# A helical minibinder against a Bacteroidota DUF1735 protein

The target is a DUF1735 domain-containing protein from Bacteroidota, or possibly one domain of it.

Target sequence: MKNIFLILSLCMAVAFTSCKSDYGTFYEDNRPEVPVTFPGTTTYGFNPYITKSIKDSTTALEFTLSIPESSGRTIKEITKVSAGSTSINAGGVATATYISAPIAATGTTAKFTTSLSQFKSKSAANRALVVAGGEIAFMFLVTLDNGATIIPVQVRVRITA

Starting binder, 81 residues: SWLRRQLRQQLQEAEQLHQLSLQNFQQQPDNDQEDIRRDPFPSQEHRQWRRKERREFQQNFRQVQRNYRQERRRLLLLLHQ

Folding the sequences together gives this model.
């Protein structure tokens, strides 16, 4: 009990930087200099999304990735794609294997195309996620013309009947 | 030694990945603020989706921070053998 101030200081530093403090500080500018956006998606709260009927499992799920022309950069490729539940995160993207080879791009946009059928084929866990009212998620490792990498926000597919 | 060099490399990679993860999570509140700006009087259904996504964001962020702390601790322990 004589070291309460030291213990409280350590707990406050770990706890507040881990969840609530970091969430609050996210409204300040610590973002990557070149942002990636997803034109054509519905922005809803934290994550851009598209909607797909479970009946349309073989039709295209497409995400267009875009960077500002004013950045002076171009997209070289989508290097990796991570896919799964809404709990996937940037930590798994560099080793992800959803695509077998990088998707080359030129200019300031790149396109990623898949399907619910392709997503389901990857694992039993993925198959279980594809239900009416469910969601699946994708994340990207993007490489720019200068070799810089960006992991944009997680994007989602809202699955309907 | 080469083992210590490999462990230091892994620690540096874990730190860099953690910073990318923090920057990635920081982008999600920006989308939420833009959504609020564009639709300040949302339907009840839209508000329910916003709440669900906030909970998922907080859970995912907590999990990532826990995983990083565990990996960092593991590497630091190995470095001090």
């Amino acid at each position: 009990m004589k070291n309460i101030f030291l213990i409280l200081s350590l707990c406050m530093a770990v706890a507040f930087t881990s969840c609530k403090s970091d969430y609050g500080t996210f409204y300040e500018d610590n973002r990557p200099e070149v942002p990636v956006t997803f034109p054509g998606t519905t922005t809803y709260g934290f994550n851009p999304y598209i909607t797909k009927s479970i009946k349309d499992s073989t039709t295209a799920l497409e995400f267009t990735l875009s960077i500002p022309e004013s950045s002076g950069r171009t997209i070289k490729e989508i290097t990796k794609v991570s896919a799964g539940s809404t709990s996937i995160n940037a930590g798994g993207v560099a080793t992800a294997t959803y695509i077998s080879a990088p998707i080359a791009a030129t200019g300031t946009t790149a396109k990623f195309t898949t399907s619910l059928s392709q997503f389901k084929s990857k694992s039993a866990a993925n198959r279980a996620l594809v239900v009416a009212g469910g969601e699946i998620a994708f994340m990207f490792l993007v490489t720019l013309d200068n070799g810089a990498t960006i992991i944009p926000v997680q994007v989602r597919v809202r699955i309907t009947a | 030694s080469w083992l210590r060099r490999q462990l230091r490399q892994q620690l540096q990679e874990a730190e860099q990945l953690h910073q990318l993860s923090l920057q990635n999570f920081q982008q999600q509140p920006d989308n939420d603020q833009e959504d609020i700006r564009r639709d300040p009087f949302p339907s009840q259904e839209h508000r329910q989706w916003r709440r669900k996504e906030r909970r998922e964001f907080q859970q995912n962020f907590r999990q990532v921070q826990r995983n990083y702390r565990q990996e960092r601790r593991r590497l630091l322990l190995l470095l001090h053998q």

The binder meets the target with two helices. On the first, L17 touches target G91, N24 hydrogen-bonds to the backbone of target I151 and P152, and N31, D32 and D35 follow the target loop from Y44 to F46. The second helix also leans on target F46, and sets W49, K52 and E56 against the target's charged E135, R156 and R158.

All structures and outcomes here are computed, and none has been checked by experiment. Each round swaps binder residues in the parent sequence, meaning the best design so far, and is compared with it.

## Round 1: P29→Q and F61→M

With P29→Q and F61→M, the design is expected to be a stronger binder. Position 29 only grazes the target before and after, and M61 rests on target F26 as F61 did. Binder E53 gains a salt bridge to target R156, while binder F57 leaves target F26. Removing a proline may relax the first helix, but neither swap can be credited alone. Both enter the parent sequence.

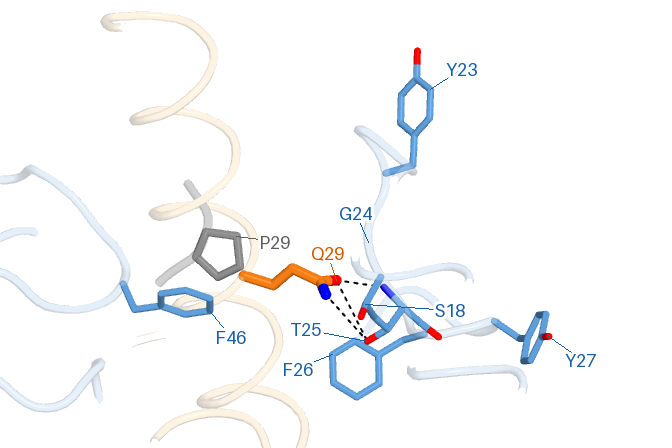
P29→Q near target Y23, G24, F26 and F46, with the old side chain gray, the new one orange and target residues blue. Each close-up shows one of several predicted models, with close polar atoms joined by dashes; the discussion ignores those that don't recur across predictions.

## Round 2: D32→H

D32→H leaves predicted binding about the same. The pose shifts, but histidine lies against target F46 as aspartate did, and its backbone hydrogen-bonds to that of target G45. A main-chain bond needs no particular side chain, which may explain the tolerance. D32 stays.

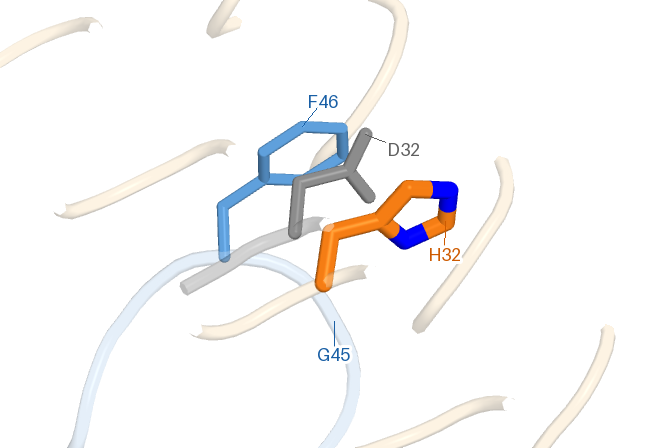
D32→H beside target G45 and F46.

## Round 3: Q23→M

After Q23→M, the design is expected to bind much as before. Glutamine brushes target N30 and P32, whereas methionine settles against P32. A nonpolar chain suits a proline ring, but this small contact seems to add little, and Q23 is retained.

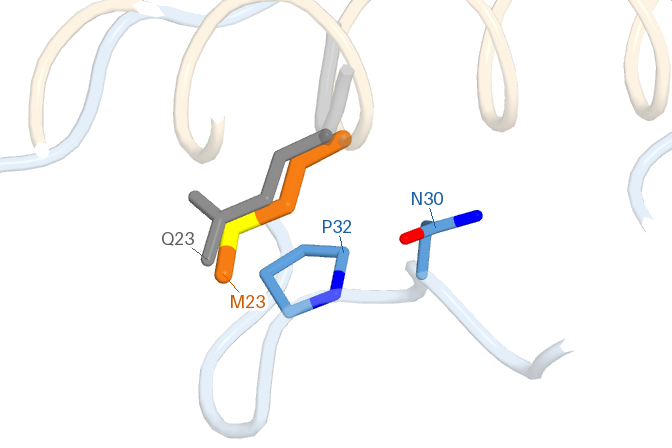
Q23→M with target N30 and P32.

## Round 4: E53→M

E53→M makes no clear difference to predicted strength. Glutamate hydrogen-bonds to the backbone of target F46 and pairs with target R156, but sits near the like charge of target E135. Methionine gives up both attraction and repulsion, and nestles against target G45, F46 and N47. The gains and losses may cancel. The parent keeps E53.

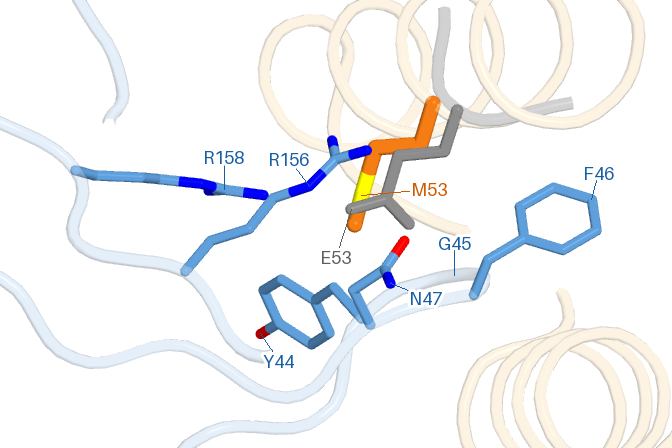
E53→M among target G45, F46, N47 and R156.

## Round 5: Q28→N

A stronger binder is expected from Q28→N. Glutamine hydrogen-bonds to target N47 and touches target V153. Asparagine, one methylene shorter, instead bonds to the backbone of target F46 and lies against that residue. As the pose shifts, binder L17 reaches target A90 and binder N24 reaches target V153, though some other contacts lapse. The shorter amide probably fits this loop more closely. N28 joins the parent sequence.

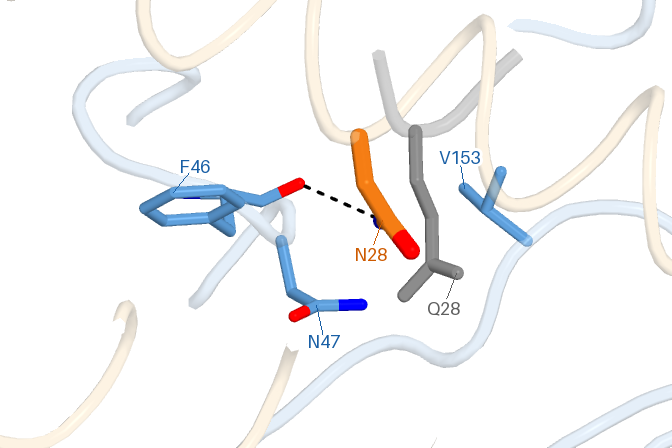
Q28→N beside target F46, N47 and V153.

## Round 6: R38→F

R38→F is expected to give a much weaker binder. Arginine hydrogen-bonds to target T43 and rests on target Y44. Phenylalanine cannot donate that bond, a plausible cause, but the variant has no reliable pose from which to read new contacts. The swap is dropped.

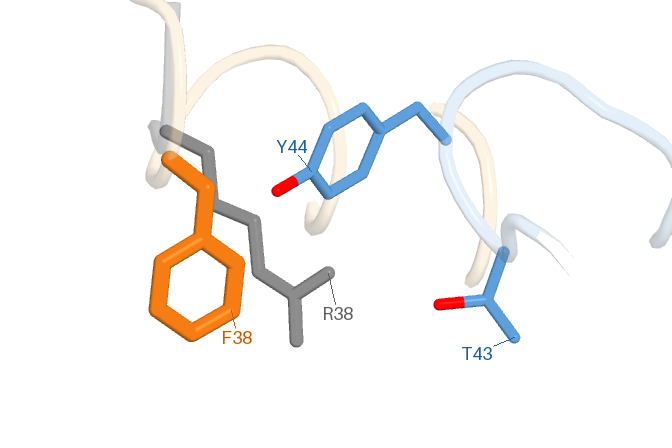
R38→F near target T43 and Y44, with the variant laid onto the earlier design's pose.

## Round 7: N60→D

With N60→D, a weaker binder is expected. Asparagine hydrogen-bonds to the backbone of target T86, while aspartate merely skims target N89. The two are nearly the same shape, so the likely difference is the amide's ability to donate a bond to a backbone carbonyl. N60 remains.

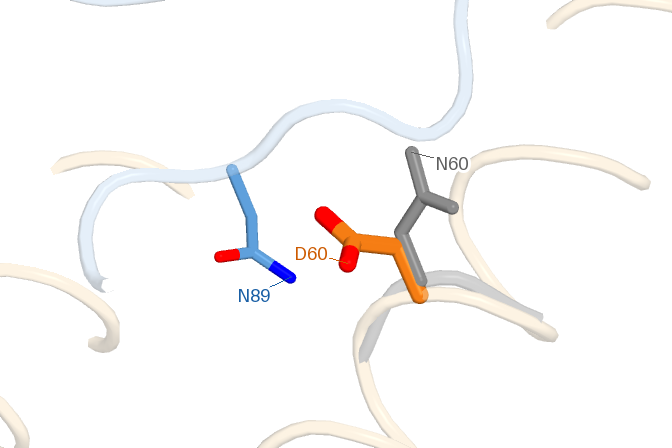
N60→D near target N89, with the old binder laid onto the new pose.

## Round 8: Q27→Y and N28→T

Together, Q27→Y and N28→T are expected to weaken binding. Tyrosine keeps glutamine's contact with target V153 and adds target P35. Threonine still touches target F46 but loses the hydrogen bond to its backbone. That loss fits the reading of round 5, although the tyrosine could share the blame. Neither is kept.

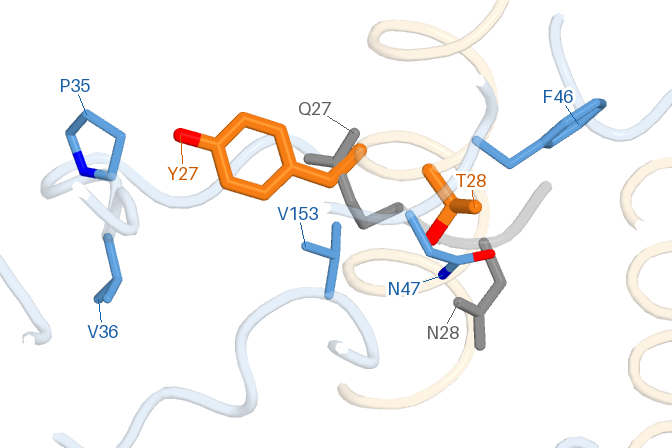
Q27→Y and N28→T with target P35, F46 and V153.

## Round 9: N24→Q and E53→N

The design carrying N24→Q and E53→N is expected to be a far weaker binder. In the parent, N24 bonds to the backbone of target I151, while E53 bonds to that of target F46 and now pairs with target R158. The variant cannot be placed with confidence, so the cause is uncertain. Methionine was tolerated at 53, which suggests that losing the charge is not the whole explanation. Both swaps are discarded.

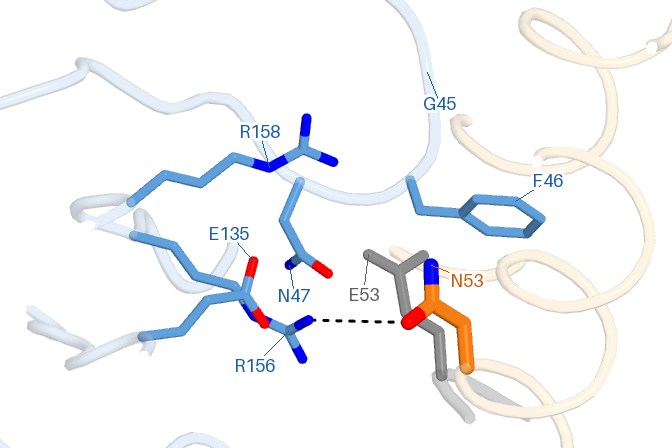
E53→N near target F46, E135 and R158.

## Round 10: W49→E

W49→E is expected to make a weaker binder. Tryptophan spreads its ring over target E135 and R158. Glutamate forms a salt bridge with R158 and touches target Y44, but the pose shifts and binder N28 loses its bond to the target F46 backbone. An exposed ion pair seems a poor substitute for the broad indole surface, and W49 stays.

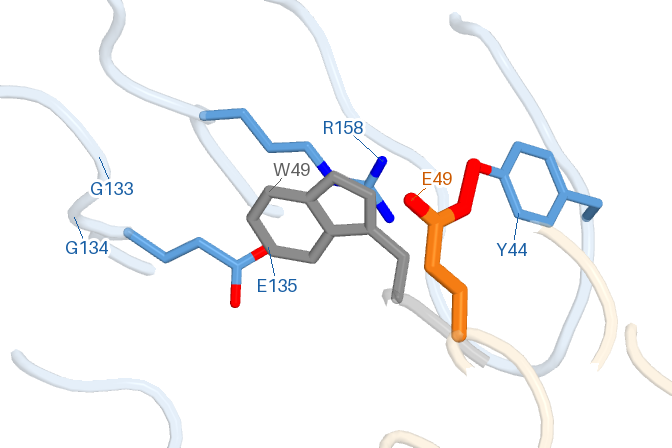
W49→E among target Y44, E135 and R158.

## Round 11: L17→E and N31→F

Predicted binding falls with L17→E and N31→F. Glutamate retains leucine's contact with target G91 but loses A90. Phenylalanine abandons target F46, including asparagine's hydrogen bond to its backbone, and only grazes target V153 in a shifted pose. Either a charge on a small nonpolar patch or the missing bond could be responsible. The parent is unchanged.

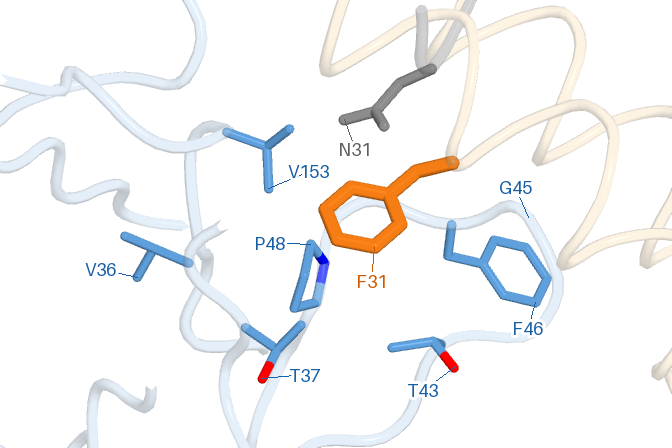
N31→F near target F46, P48 and V153.

## Round 12: L17→F and N28→Q

Combining L17→F with N28→Q yields what is expected to be a much weaker binder. Phenylalanine scarcely reaches target G91 and leaves A90. The restored glutamine touches target F46 and V153 without the backbone bond, and the pose moves. Undoing round 5 probably accounts for part of the decline, and the bulky ring may add to it. Neither swap is adopted.

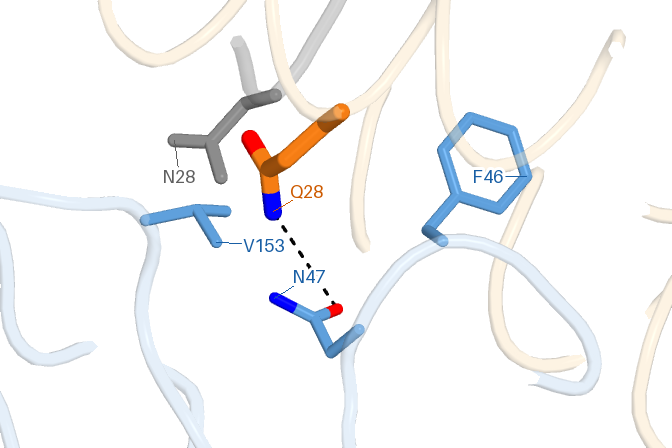
N28→Q beside target F46, N47 and V153.

## Round 13: K52→N

A weaker binder is expected after K52→N. Lysine forms a salt bridge with target E135, despite the nearby positive charge of target R156. The short, neutral asparagine makes no lasting target contact, and the pose shifts. The bridge appears to outweigh the repulsion, and K52 is retained.

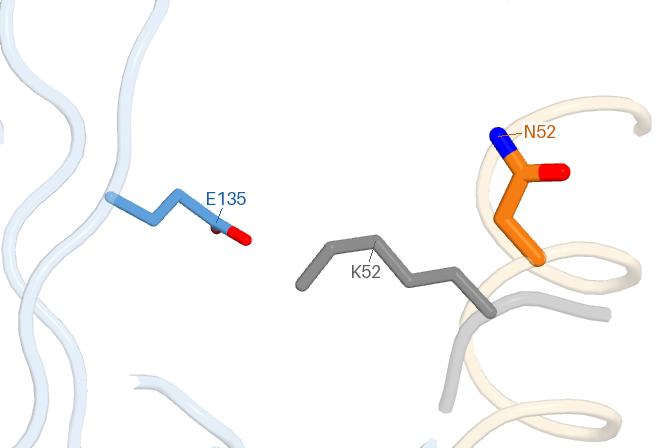
K52→N opposite target E135.

## Round 14: L17→I and D32→N

L17→I with D32→N is expected to bind about as well as the parent. The pose shifts, and isoleucine holds target G91 but not A90. Asparagine preserves both the main-chain bond to target G45 and the contact with target F46, again suggesting that position 32 works largely through its backbone. Neither is carried forward.

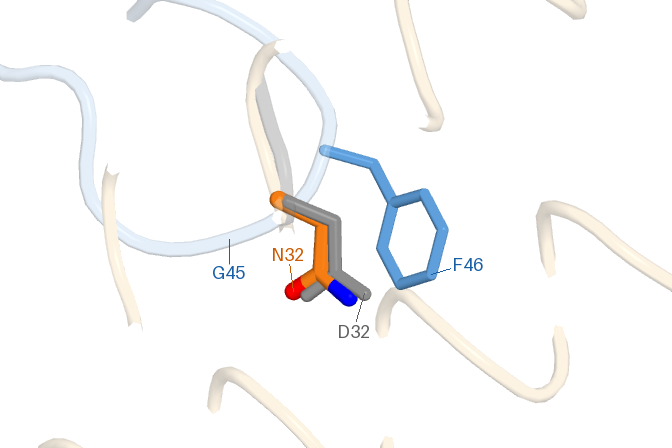
D32→N beside target G45 and F46, with the old binder laid onto the new pose.

## Round 15: R38→Y

With R38→Y, the design is expected to be a far weaker binder. Tyrosine still rests on target Y44, but the hydrogen bond to target T43 is gone. The pose shifts, and binder D35 loses its bond to the target G45 backbone. Both aromatic replacements fare badly, so arginine's long reach and polar tip probably matter more than packing alone. R38 stays.

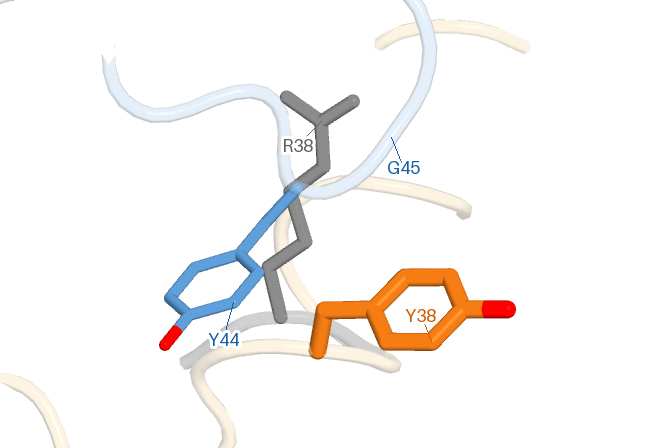
R38→Y near target Y44 and G45, with the old binder laid onto the new pose.

## Round 16: L20→Q

L20→Q is expected to produce a stronger binder. Leucine simply leans on target I151, whereas glutamine hydrogen-bonds to its backbone. In the shifted pose, binder N24 also regains its bond to the backbone of target P152. This stretch of exposed main chain seems better served by an amide than by a hydrocarbon. Q20 enters the parent sequence.

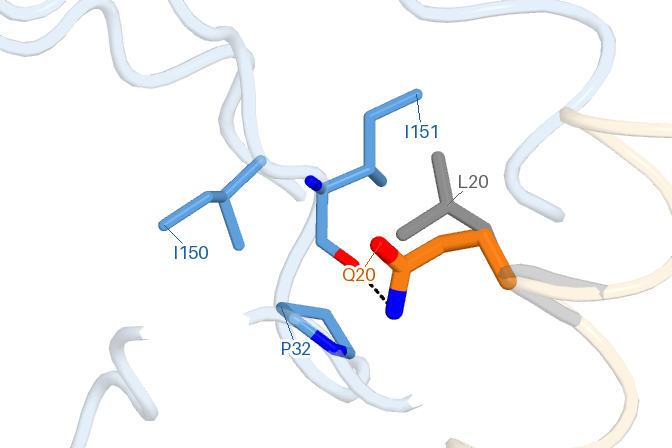
L20→Q near target P32, I150 and I151, with the old binder laid onto the new pose.

## Round 17: N24→Y and N31→H

Little change in predicted binding follows N24→Y and N31→H. Tyrosine trades asparagine's bonds to the backbone of target I151 and P152 for one to target A90, and covers a wider patch that includes target M139. Histidine keeps the bond to the target F46 backbone and adds contact with target P48. The pose shifts, and binder Q20 switches its bond from target I151 to T149. Extra packing may just offset the lost bonds, and the parent stands.

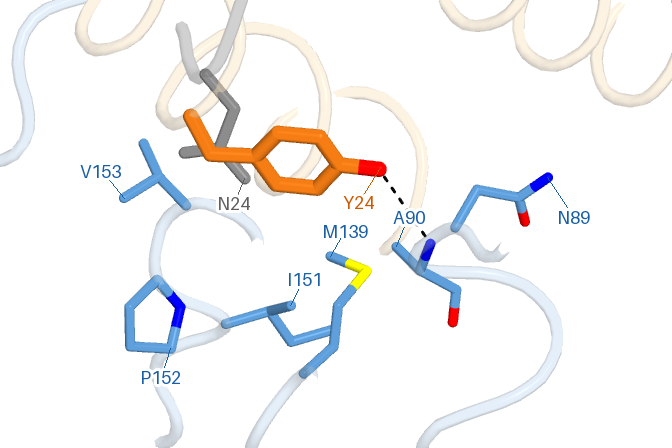
N24→Y among target A90, M139, I151, P152 and V153.

## The final design

The best design overall comes from round 16 and carries L20→Q, Q28→N, P29→Q and F61→M. It is expected to be a much stronger binder than the start, and its interface is modelled with confidence.

Final sequence: SWLRRQLRQQLQEAEQLHQQSLQNFQQNQDNDQEDIRRDPFPSQEHRQWRRKERREFQQNMRQVQRNYRQERRRLLLLLHQ

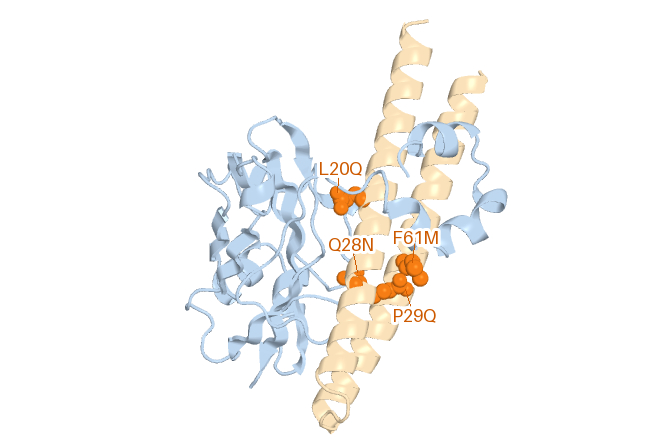
The whole final complex, with the target pale blue, the binder pale orange and side chains that differ from the start as orange spheres.

## What this target wants

The predictions favor polar side chains that reach the target's exposed backbone: glutamine at binder position 20 for target I151, asparagine at 28 for target F46, and asparagine at 60 for target T86. Binder N24 and N31 make similar bonds, although tyrosine and histidine are tolerated there as a pair. They also favor arginine at binder position 38 for target T43 and Y44, tryptophan at 49 over target E135 and R158, and lysine at 52 opposite target E135. Leucine at 17 suits target A90 and G91, though it was only ever replaced alongside another residue.

Binder positions 23, 32 and 53 allow some freedom. The predictions argue against phenylalanine or tyrosine at 38, an acid at 49 or 60, and a short neutral residue at 52. Less certainly, since the evidence comes mostly from paired swaps, they disfavor side chains at 28 or 31 that give up the bond to the target F46 backbone.